The target is a response regulatory domain-containing protein from Alphaproteobacteria: MDRLLSSSPPYALVVEGHVLVRMDAVAILEDAGFRVLDVVTGDEAMHLLDQHGREFALLFIAVGLSGQHDGFALARKAASEHPHIGILVASGHHTPAPGDLPDTACFIEKPFSAGVVHDHLRRILPDDRKPEALKSGSSPLRGL

The starting binder is a nanobody: EVQLVESGGGLVQAGGSLRLSCVASGIGAGINFMAWYRQPPGNERDWVATIALRGAIYADSVKGRFTVSRDNAKNTLYLQMNSLEPEDTATYYCWDIRNDIWGQGTLVTVSS

Here is the predicted structure of the unmutated complex.
């Protein structure tokens, strides 16, 4: 399988209502090598996942989303329906309770740094779903 | 009322380029979550591209040849189509995903 030879940068979806936090998350993921789409609501995120879920390698979700889906609900639905997607959930106000996150999702606190996010991505994503700069054996982990 | 009007379609030779426009009116929230679809003659509508607040995602058949952009000051969504092939012949529609509103379409014919 030549999955590691894919030439296309992987897609990431950022779901965050707060403009400055959303811009920061987008910049961090673009610097890691993702092509990023960003939306404000869980309903918008769900549409993209329902229509294009196969295209996404990563879902970055804020906990407090407006609309019909909160961030935990969105993470659970994504993990069930699109198990290939790595999931990061970010919050500034509370730690998730047991059962809030799917087993495969990772929680990070706000404020977050590029280094913290990149380290989590290296752990939660298989190499064939990572941008080239994050893949094992392609660049130093500490250099990203 | 939200209304979408596509334009810019026409007849073009293979290898050529066209830019389609989709002008939105009556939109209160802007054109932030939109898509392009196309319907080849005698076929169902096929997804072409989707644009979010930033960034876009493309069907494999158009990746590298088509680019979506928008001008929020003009409430206009664009589809730049380069390296056109006869298989790109279709009526092209824009779709406001949030409001579930479609335009009436613009015909693109690519001759070989």
């Amino acid at each position: 399988m030549d999955r590691l030879l894919s030439s296309s940068p992987p897609y990431a979806l950022v779901v965050e209502g707060h403009v400055l936090v959303r811009m920061d998350a987008v910049a961090i993921l673009e610097d890691a090598g993702f092509r990023v789409l960003d939306v404000v609501t869980g309903d918008e995120a769900m549409h993209l996942l329902d229509q294009h879920g196969r295209e996404f390698a990563l879902l970055f979700i804020a906990v407090g989303l407006s609309g019909q889906h909160d961030g935990f609900a969105l993470a659970r639905k994504a993990a069930s329906e699109h198990p290939h997607i790595g999931i990061l959930v970010a919050s500034g106000h509370h730690t998730p309770a047991p059962g809030d996150l799917p087993d495969t999702a990772c929680f990070i606190e706000k404020p977050f740094s590029a280094g913290v996010v990149h380290d989590h991505l290296r752990r939660i994503l298989p190499d064939d779903r990572k941008p080239e700069a994050l893949k094992s054996g392609s660049s130093p982990l500490r250099g990203l | 009322e939200v209304q979408l009007v596509e334009s810019g379609g026409g007849l073009v030779q293979a290898g050529g380029s066209l830019r389609l426009s989709c002008v939105a009116s009556g939109i209160g929230a802007g054109i932030n979550f939109m898509a392009w679809y196309r319907q080849p003659p005698g076929n169902e509508r096929d997804w072409v591209a989707t644009i979010a607040l930033r960034g876009a995602i493309y069907a494999d058949s158009v990746k590298g040849r088509f680019t979506v952009s928008r001008d929020n000051a003009k409430n206009t969504l664009y589809l730049q189509m380069n390296s056109l092939e006869p298989e790109d012949t279709a009526t092209y529609y824009c779709w406001d995903i949030r409001n579930d509103i479609w335009g009436q379409g613009t015909l693109v014919t690519v001759s070989s």

The target site combines strand residues (Tyr11 and Val36 to Val39) with a helical face (Asp43, Glu44, His47, Leu48, His52 and Glu55) and loop residues Val40 and Phe56. The nanobody's CDR2 lies along the strand, while CDR1 and CDR3 meet the helical face. Numbering is sequential along each chain, and edits are always to the binder. All structures and effects here are computed predictions for the interface, not measurements.

## Variant 1: Gly55→Lys and Ile97→Val

The predicted effect is strongly negative. In the starting template, Gly55 in CDR2 grazes target Val36 and Leu37, and Ile97 in CDR3 rests on target His47. The variant cannot be placed reliably, so no new contacts show which edit does the harm. The starting design remains the template.

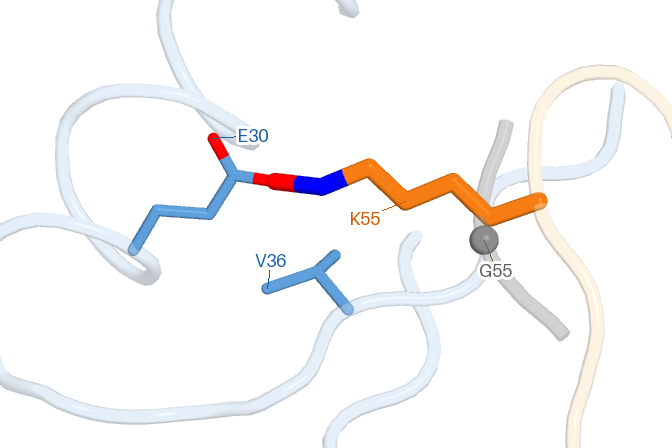
Gly55→Lys near target Glu30 and Val36, with the old residue gray, the new one orange and target residues blue. Only one of the repeated predictions is pictured each time, with dashes for its possible hydrogen bonds; the text goes by what most predictions agree on, which may be fewer bonds.

## Variant 2: Leu53→Trp and Gly55→Glu

This pair has a large negative predicted effect and is dropped. Binder Leu53 lies against target Arg22, Asp38 and Val39, with a backbone-to-backbone hydrogen bond to Asp38. A bulky indole or an extra carboxylate might disturb that pairing, but there is no dependable model of the complex to check.

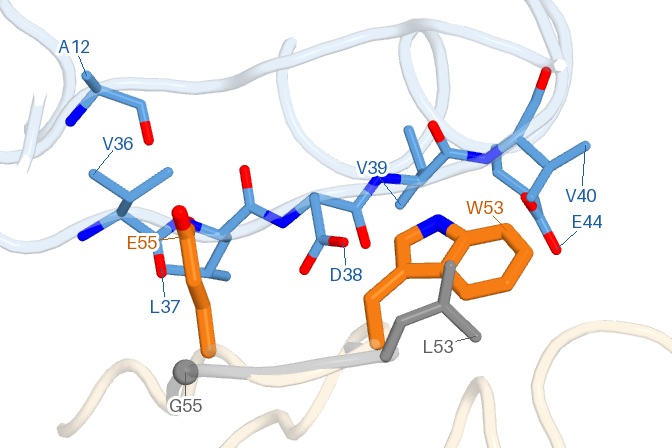
Leu53→Trp and Gly55→Glu laid onto the template's pose, beside target Val36 to Val40.

## Variant 3: Ile31→Leu and Phe33→Leu

Together, these CDR1 edits have a positive predicted effect, and both enter the template. Binder position 31 has no consistent target contact either way. Leu33 keeps the phenylalanine's contacts with target Glu44 and Leu48 but gives up His47.

Elsewhere, binder Thr50 gains packing against target His52, binder Ile57 loses target Leu37, and binder Asp60 is no longer close to target Glu55. Less repulsion between those acids may contribute, though neither edit can be credited alone.

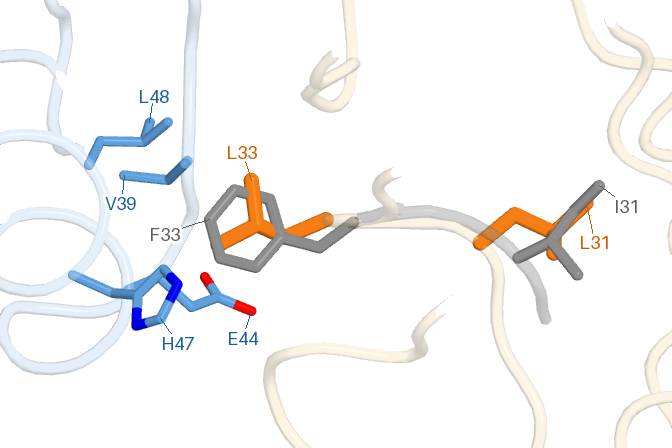
Phe33→Leu and Ile31→Leu, with target Val39, Glu44, His47 and Leu48.

## Variant 4: Met34→Val and Leu53→Gly

The predicted effect is neutral, so the template stands. Binder position 34 makes no lasting target contact. Gly53 loses the leucine's packing but keeps the backbone bond to target Asp38. Binder Ala52 gains its own backbone bond to that residue, and binder Ile57 regains target Leu37. Better backbone pairing may offset the missing side chain.

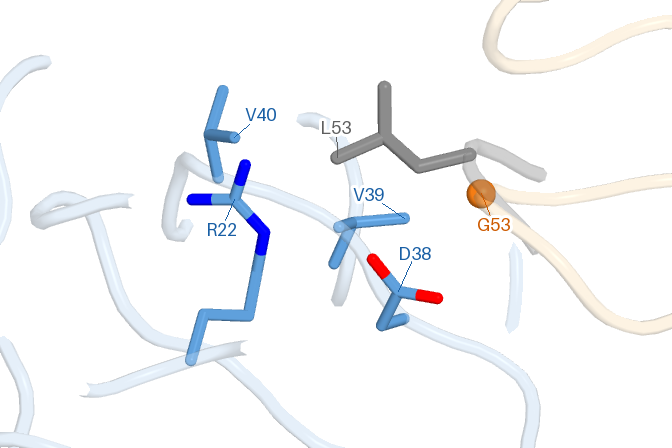
Leu53→Gly beside target Arg22, Asp38, Val39 and Val40.

## Variant 5: Arg54→His, Ile57→Leu and Ile97→Leu

Here the prediction is positive, and all three edits are carried forward. Binder His54 trades the arginine's contact with target Val26 for Met23 and Asp38, keeping its backbone hydrogen bond to Asp38 and adding one from the side chain.

Binder Leu57 retains target Tyr11 and His52 and exchanges Glu55 for Leu37 and Phe56, more suitable company for a hydrocarbon side chain. Binder Leu97 only brushes target His47 and Gln51, so the CDR2 edits look the likelier source of the gain, although none is isolated.

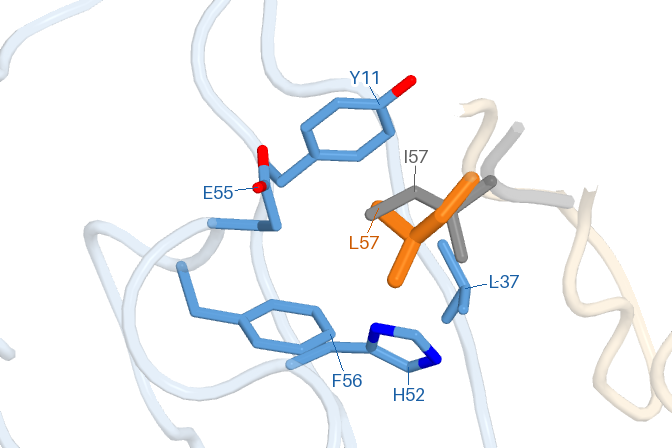
Ile57→Leu among target Tyr11, Leu37, His52, Glu55 and Phe56.

## Variant 6: Asn32→Asp, Gly55→Leu and Leu57→Asn

A strongly negative predicted effect rules this set out. With no reliable placement, the cause is uncertain. Binder Asn57 would put a polar amide against target Leu37 and Phe56, and binder Asp32 would bring a like charge near target Glu44. The leucine also adds bulk beside the target strand.

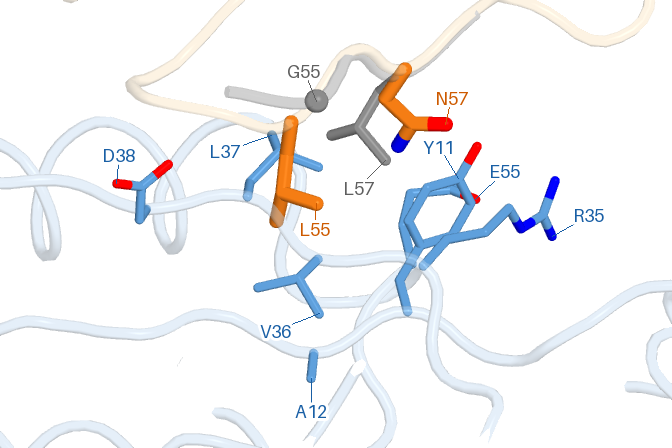
Leu57→Asn and Gly55→Leu laid onto the template's pose, near target Tyr11, Val36, Leu37 and Glu55.

## Variant 7: Leu53→Ser and Leu97→Ile

The predicted effect is negative by a wide margin, and neither edit is kept. Binder Ser53 holds on to target Asp38 but loses Arg22 and Val39, while binder Ile97 restores packing on target His47.

Binder His54 rearranges, losing target Met23 and its side-chain bond to Asp38 while gaining a bond to Glu30 and backbone pairing with Asp38. Binder Arg98 loses its salt bridge to target Glu44. These indirect losses may matter more than the smaller side chain at 53, since glycine is tolerated there.

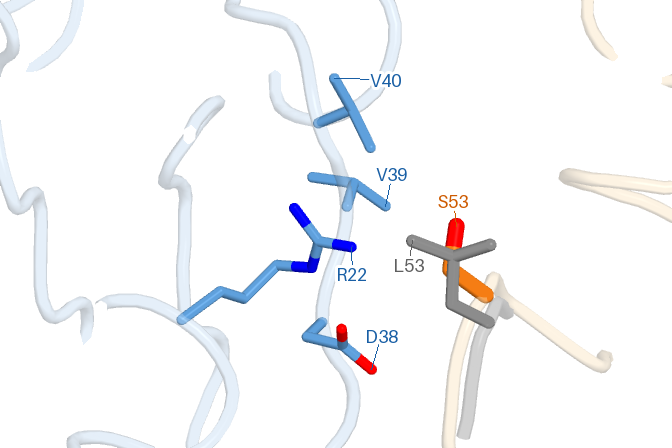
Leu53→Ser with target Arg22, Asp38, Val39 and Val40.

## Variant 8: Asn32→Arg, Ala52→Asp and Ala56→Lys

These edits come out strongly negative in the prediction and are discarded. In the template, both binder alanines lie by target Leu37, and binder Asn32 lightly touches target Glu44. Aspartate at 52 would plausibly sit badly between the target's hydrophobic Leu37 and acidic Asp38, but the modelled complex is too uncertain to confirm it.

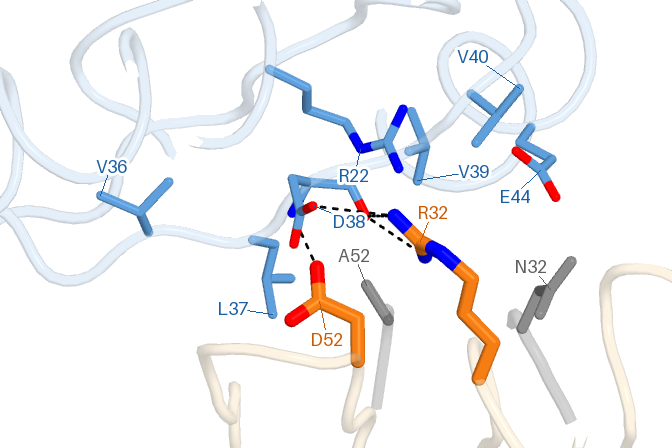
Ala52→Asp and Asn32→Arg near target Leu37, Asp38, Val39 and Glu44.

## Variant 9: Ala52→Phe and Arg98→Tyr

The template stays, because the predicted effect is strongly negative. Binder Phe52 reaches beyond target Leu37 to Leu13, Leu48 and Phe56, while binder Leu57 loses its own contact with that phenylalanine. Binder Tyr98 lies against target Asp43 and His47, giving up the salt bridge to Glu44. The added packing apparently fails to repay what is lost.

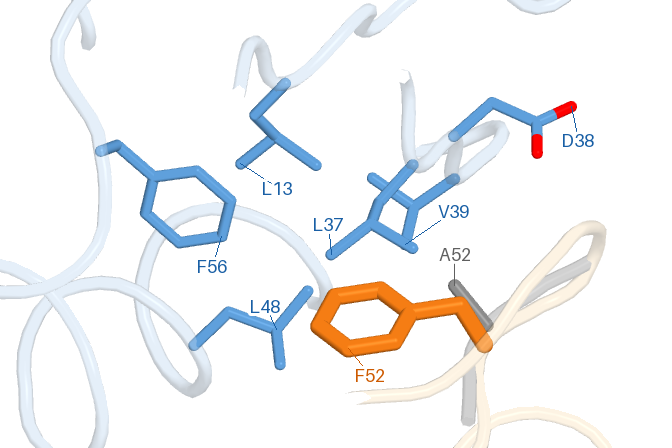
Ala52→Phe among target Leu13, Leu37, Leu48 and Phe56.

## Variant 10: Leu33→Val, Leu53→Phe and Leu57→Phe

This combination has a large negative predicted effect and is set aside. Binder Val33 keeps target Leu48 but loses Glu44. Binder Phe53 touches target Arg22, Asp38 and Val40 without the backbone bond to Asp38, and binder Thr50 lets go of target His52.

Binder Phe57 adds target Glu55, and CDR3 gains packing on the helix. Lost hydrogen bonds, particularly at the strand, may outweigh those gains.

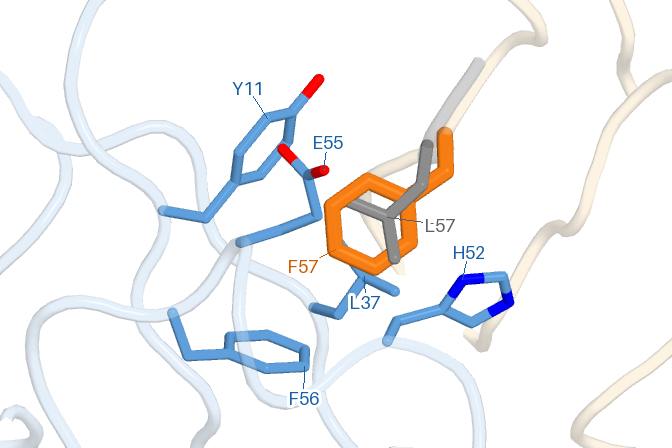
Leu57→Phe with target Tyr11, Leu37, His52, Glu55 and Phe56.

## Variant 11: Leu33→Lys and Leu57→Val

The prediction is sharply negative, leaving the template unchanged. Binder Lys33 would bring a charge against target Leu48, and the shorter binder Val57 may fall short of the patch around target Leu37 and Phe56. Both ideas are inferences, as no trustworthy binding arrangement emerges.

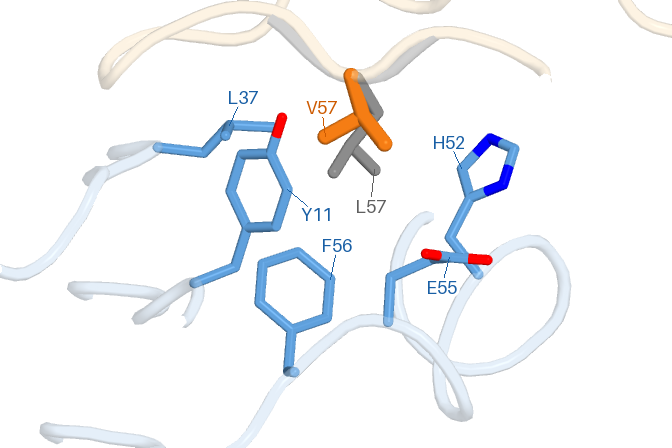
Leu57→Val laid onto the template's pose, with target Tyr11, Leu37, His52 and Phe56.

## Variant 12: Leu53→Gly and Leu97→Phe

The predicted effect is positive, and this variant becomes the template. As in variant 4, binder Gly53 sheds the leucine's packing, and both it and Ala52 pair with the backbone of target Asp38. Binder Phe97 spreads across target Asp43, Glu44 and His47, where leucine hardly reaches the helix.

Binder Asn32 gains a hydrogen bond to target Glu44, and binder Leu33 reaches target His47. In exchange, binder Tyr37 and Thr50 lose their bonds to target Gln51 and His52, respectively. The earlier neutral result with Gly53 suggests that the aromatic ring matters, but the backgrounds differ.

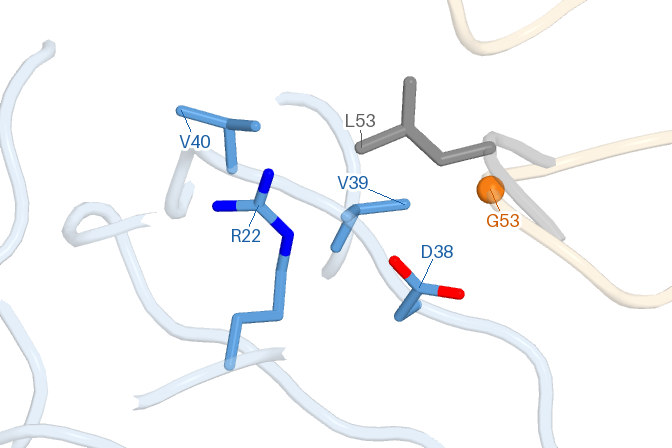
Leu53→Gly next to target Arg22, Asp38, Val39 and Val40.

## Variant 13: Gly55→Asn and Phe97→Ser

A negative predicted effect keeps this pair out of the template. Binder Asn55 packs against target Val36 and Leu37 and bonds to the Val36 backbone, yet binder Ala52, Gly53 and His54 all lose their backbone bonds to target Asp38. Binder Ser97 loses the ring's helix contacts. The new bond seems a poor trade for losses on both parts of the site.

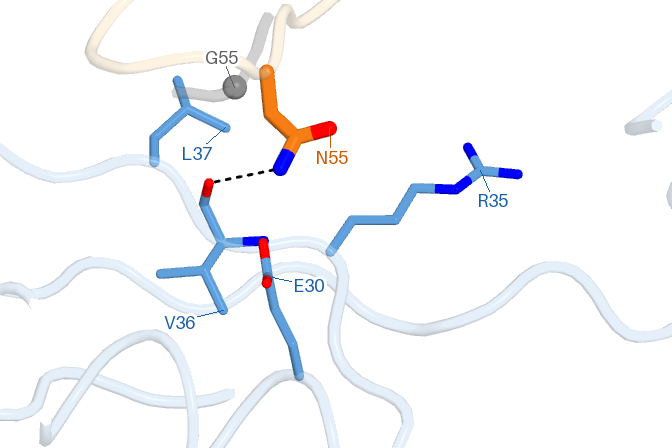
Gly55→Asn near target Glu30, Arg35, Val36 and Leu37.

## Variant 14: Leu33→Arg and Ala52→Gly

For these edits the predicted effect is strongly negative, and the template holds. Arginine replaces a leucine seated on target Glu44, His47 and Leu48, while glycine removes the methyl group against target Leu37. Lost hydrophobic fit is a reasonable guess, though the variant finds no convincing position on the target.

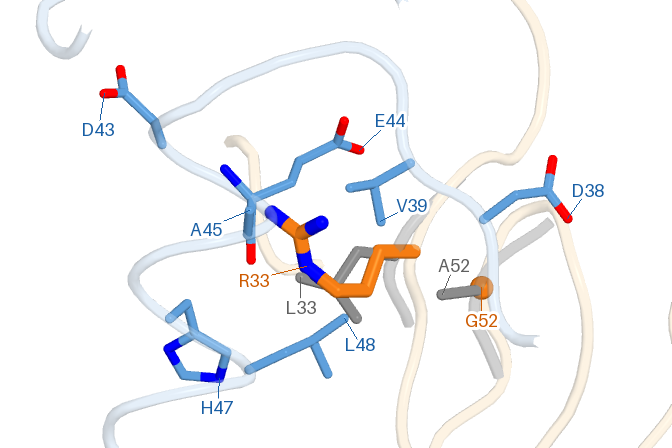
Leu33→Arg and Ala52→Gly laid onto the template's pose, near target Asp38, Glu44, His47 and Leu48.

## Variant 15: Thr50→Leu, Gly53→Leu and Gly55→Phe

The predicted effect is heavily negative, so none is retained. All three edits enlarge CDR2, and the complex can no longer be modelled with confidence. Leu53 is tolerated in earlier templates, which points to crowding by binder Leu50 near target Leu48 and His52, or by binder Phe55 near target Val36 and Leu37.

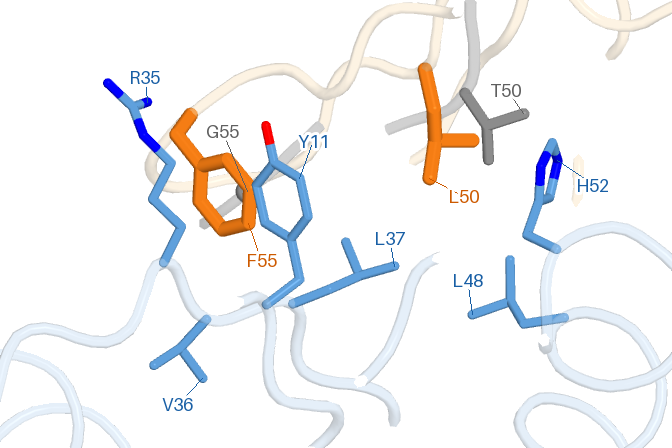
Gly55→Phe and Thr50→Leu with target Val36, Leu37, Leu48 and His52.

## The final design and what the target favors

The best design overall is variant 12: EVQLVESGGGLVQAGGSLRLSCVASGIGAGLNLMAWYRQPPGNERDWVATIAGHGALYADSVKGRFTVSRDNAKNTLYLQMNSLEPEDTATYYCWDFRNDIWGQGTLVTVSS

It carries Ile31→Leu, Phe33→Leu, Leu53→Gly, Arg54→His, Ile57→Leu and Ile97→Phe. Its interface is confidently modelled, and the predicted effect relative to the start is strongly positive.

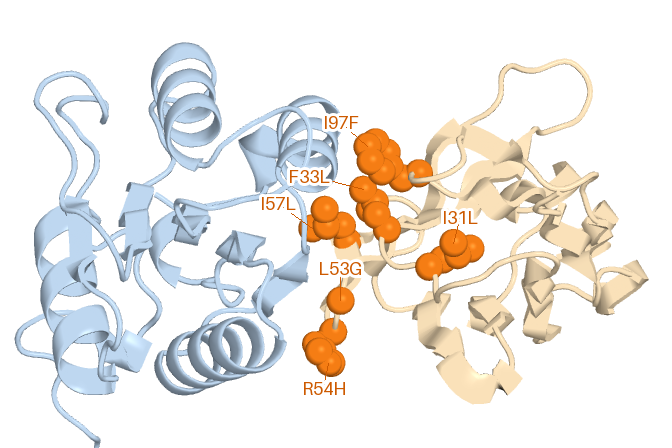
The final complex, with the target pale blue, the binder pale orange and side chains that differ from the start as orange spheres.

Along the strand, the predictions favor a compact CDR2 that hydrogen-bonds to target Asp38, using the backbones of binder Ala52 and Gly53 and both the backbone and side chain of His54. Beside it, they favor leucine at binder position 57 for the patch formed by target Tyr11, Leu37, His52 and Phe56.

On the helix, they favor leucine at binder position 33 against target Leu48, and an aromatic ring at binder position 97 across target Asp43, Glu44 and His47. Binder Asn32 adds a hydrogen bond, and binder Trp47 and Trp95 cover target His52 and His47, respectively.

The predictions disfavor charge at binder positions 33 and 52, aromatic bulk at 52 and 53, shorter or polar side chains at 57, and every tested replacement of Gly55. Each of those comes bundled with other edits, so the individual blame is uncertain. Extra contacts do not help in the variants that also lose backbone pairing with target Asp38.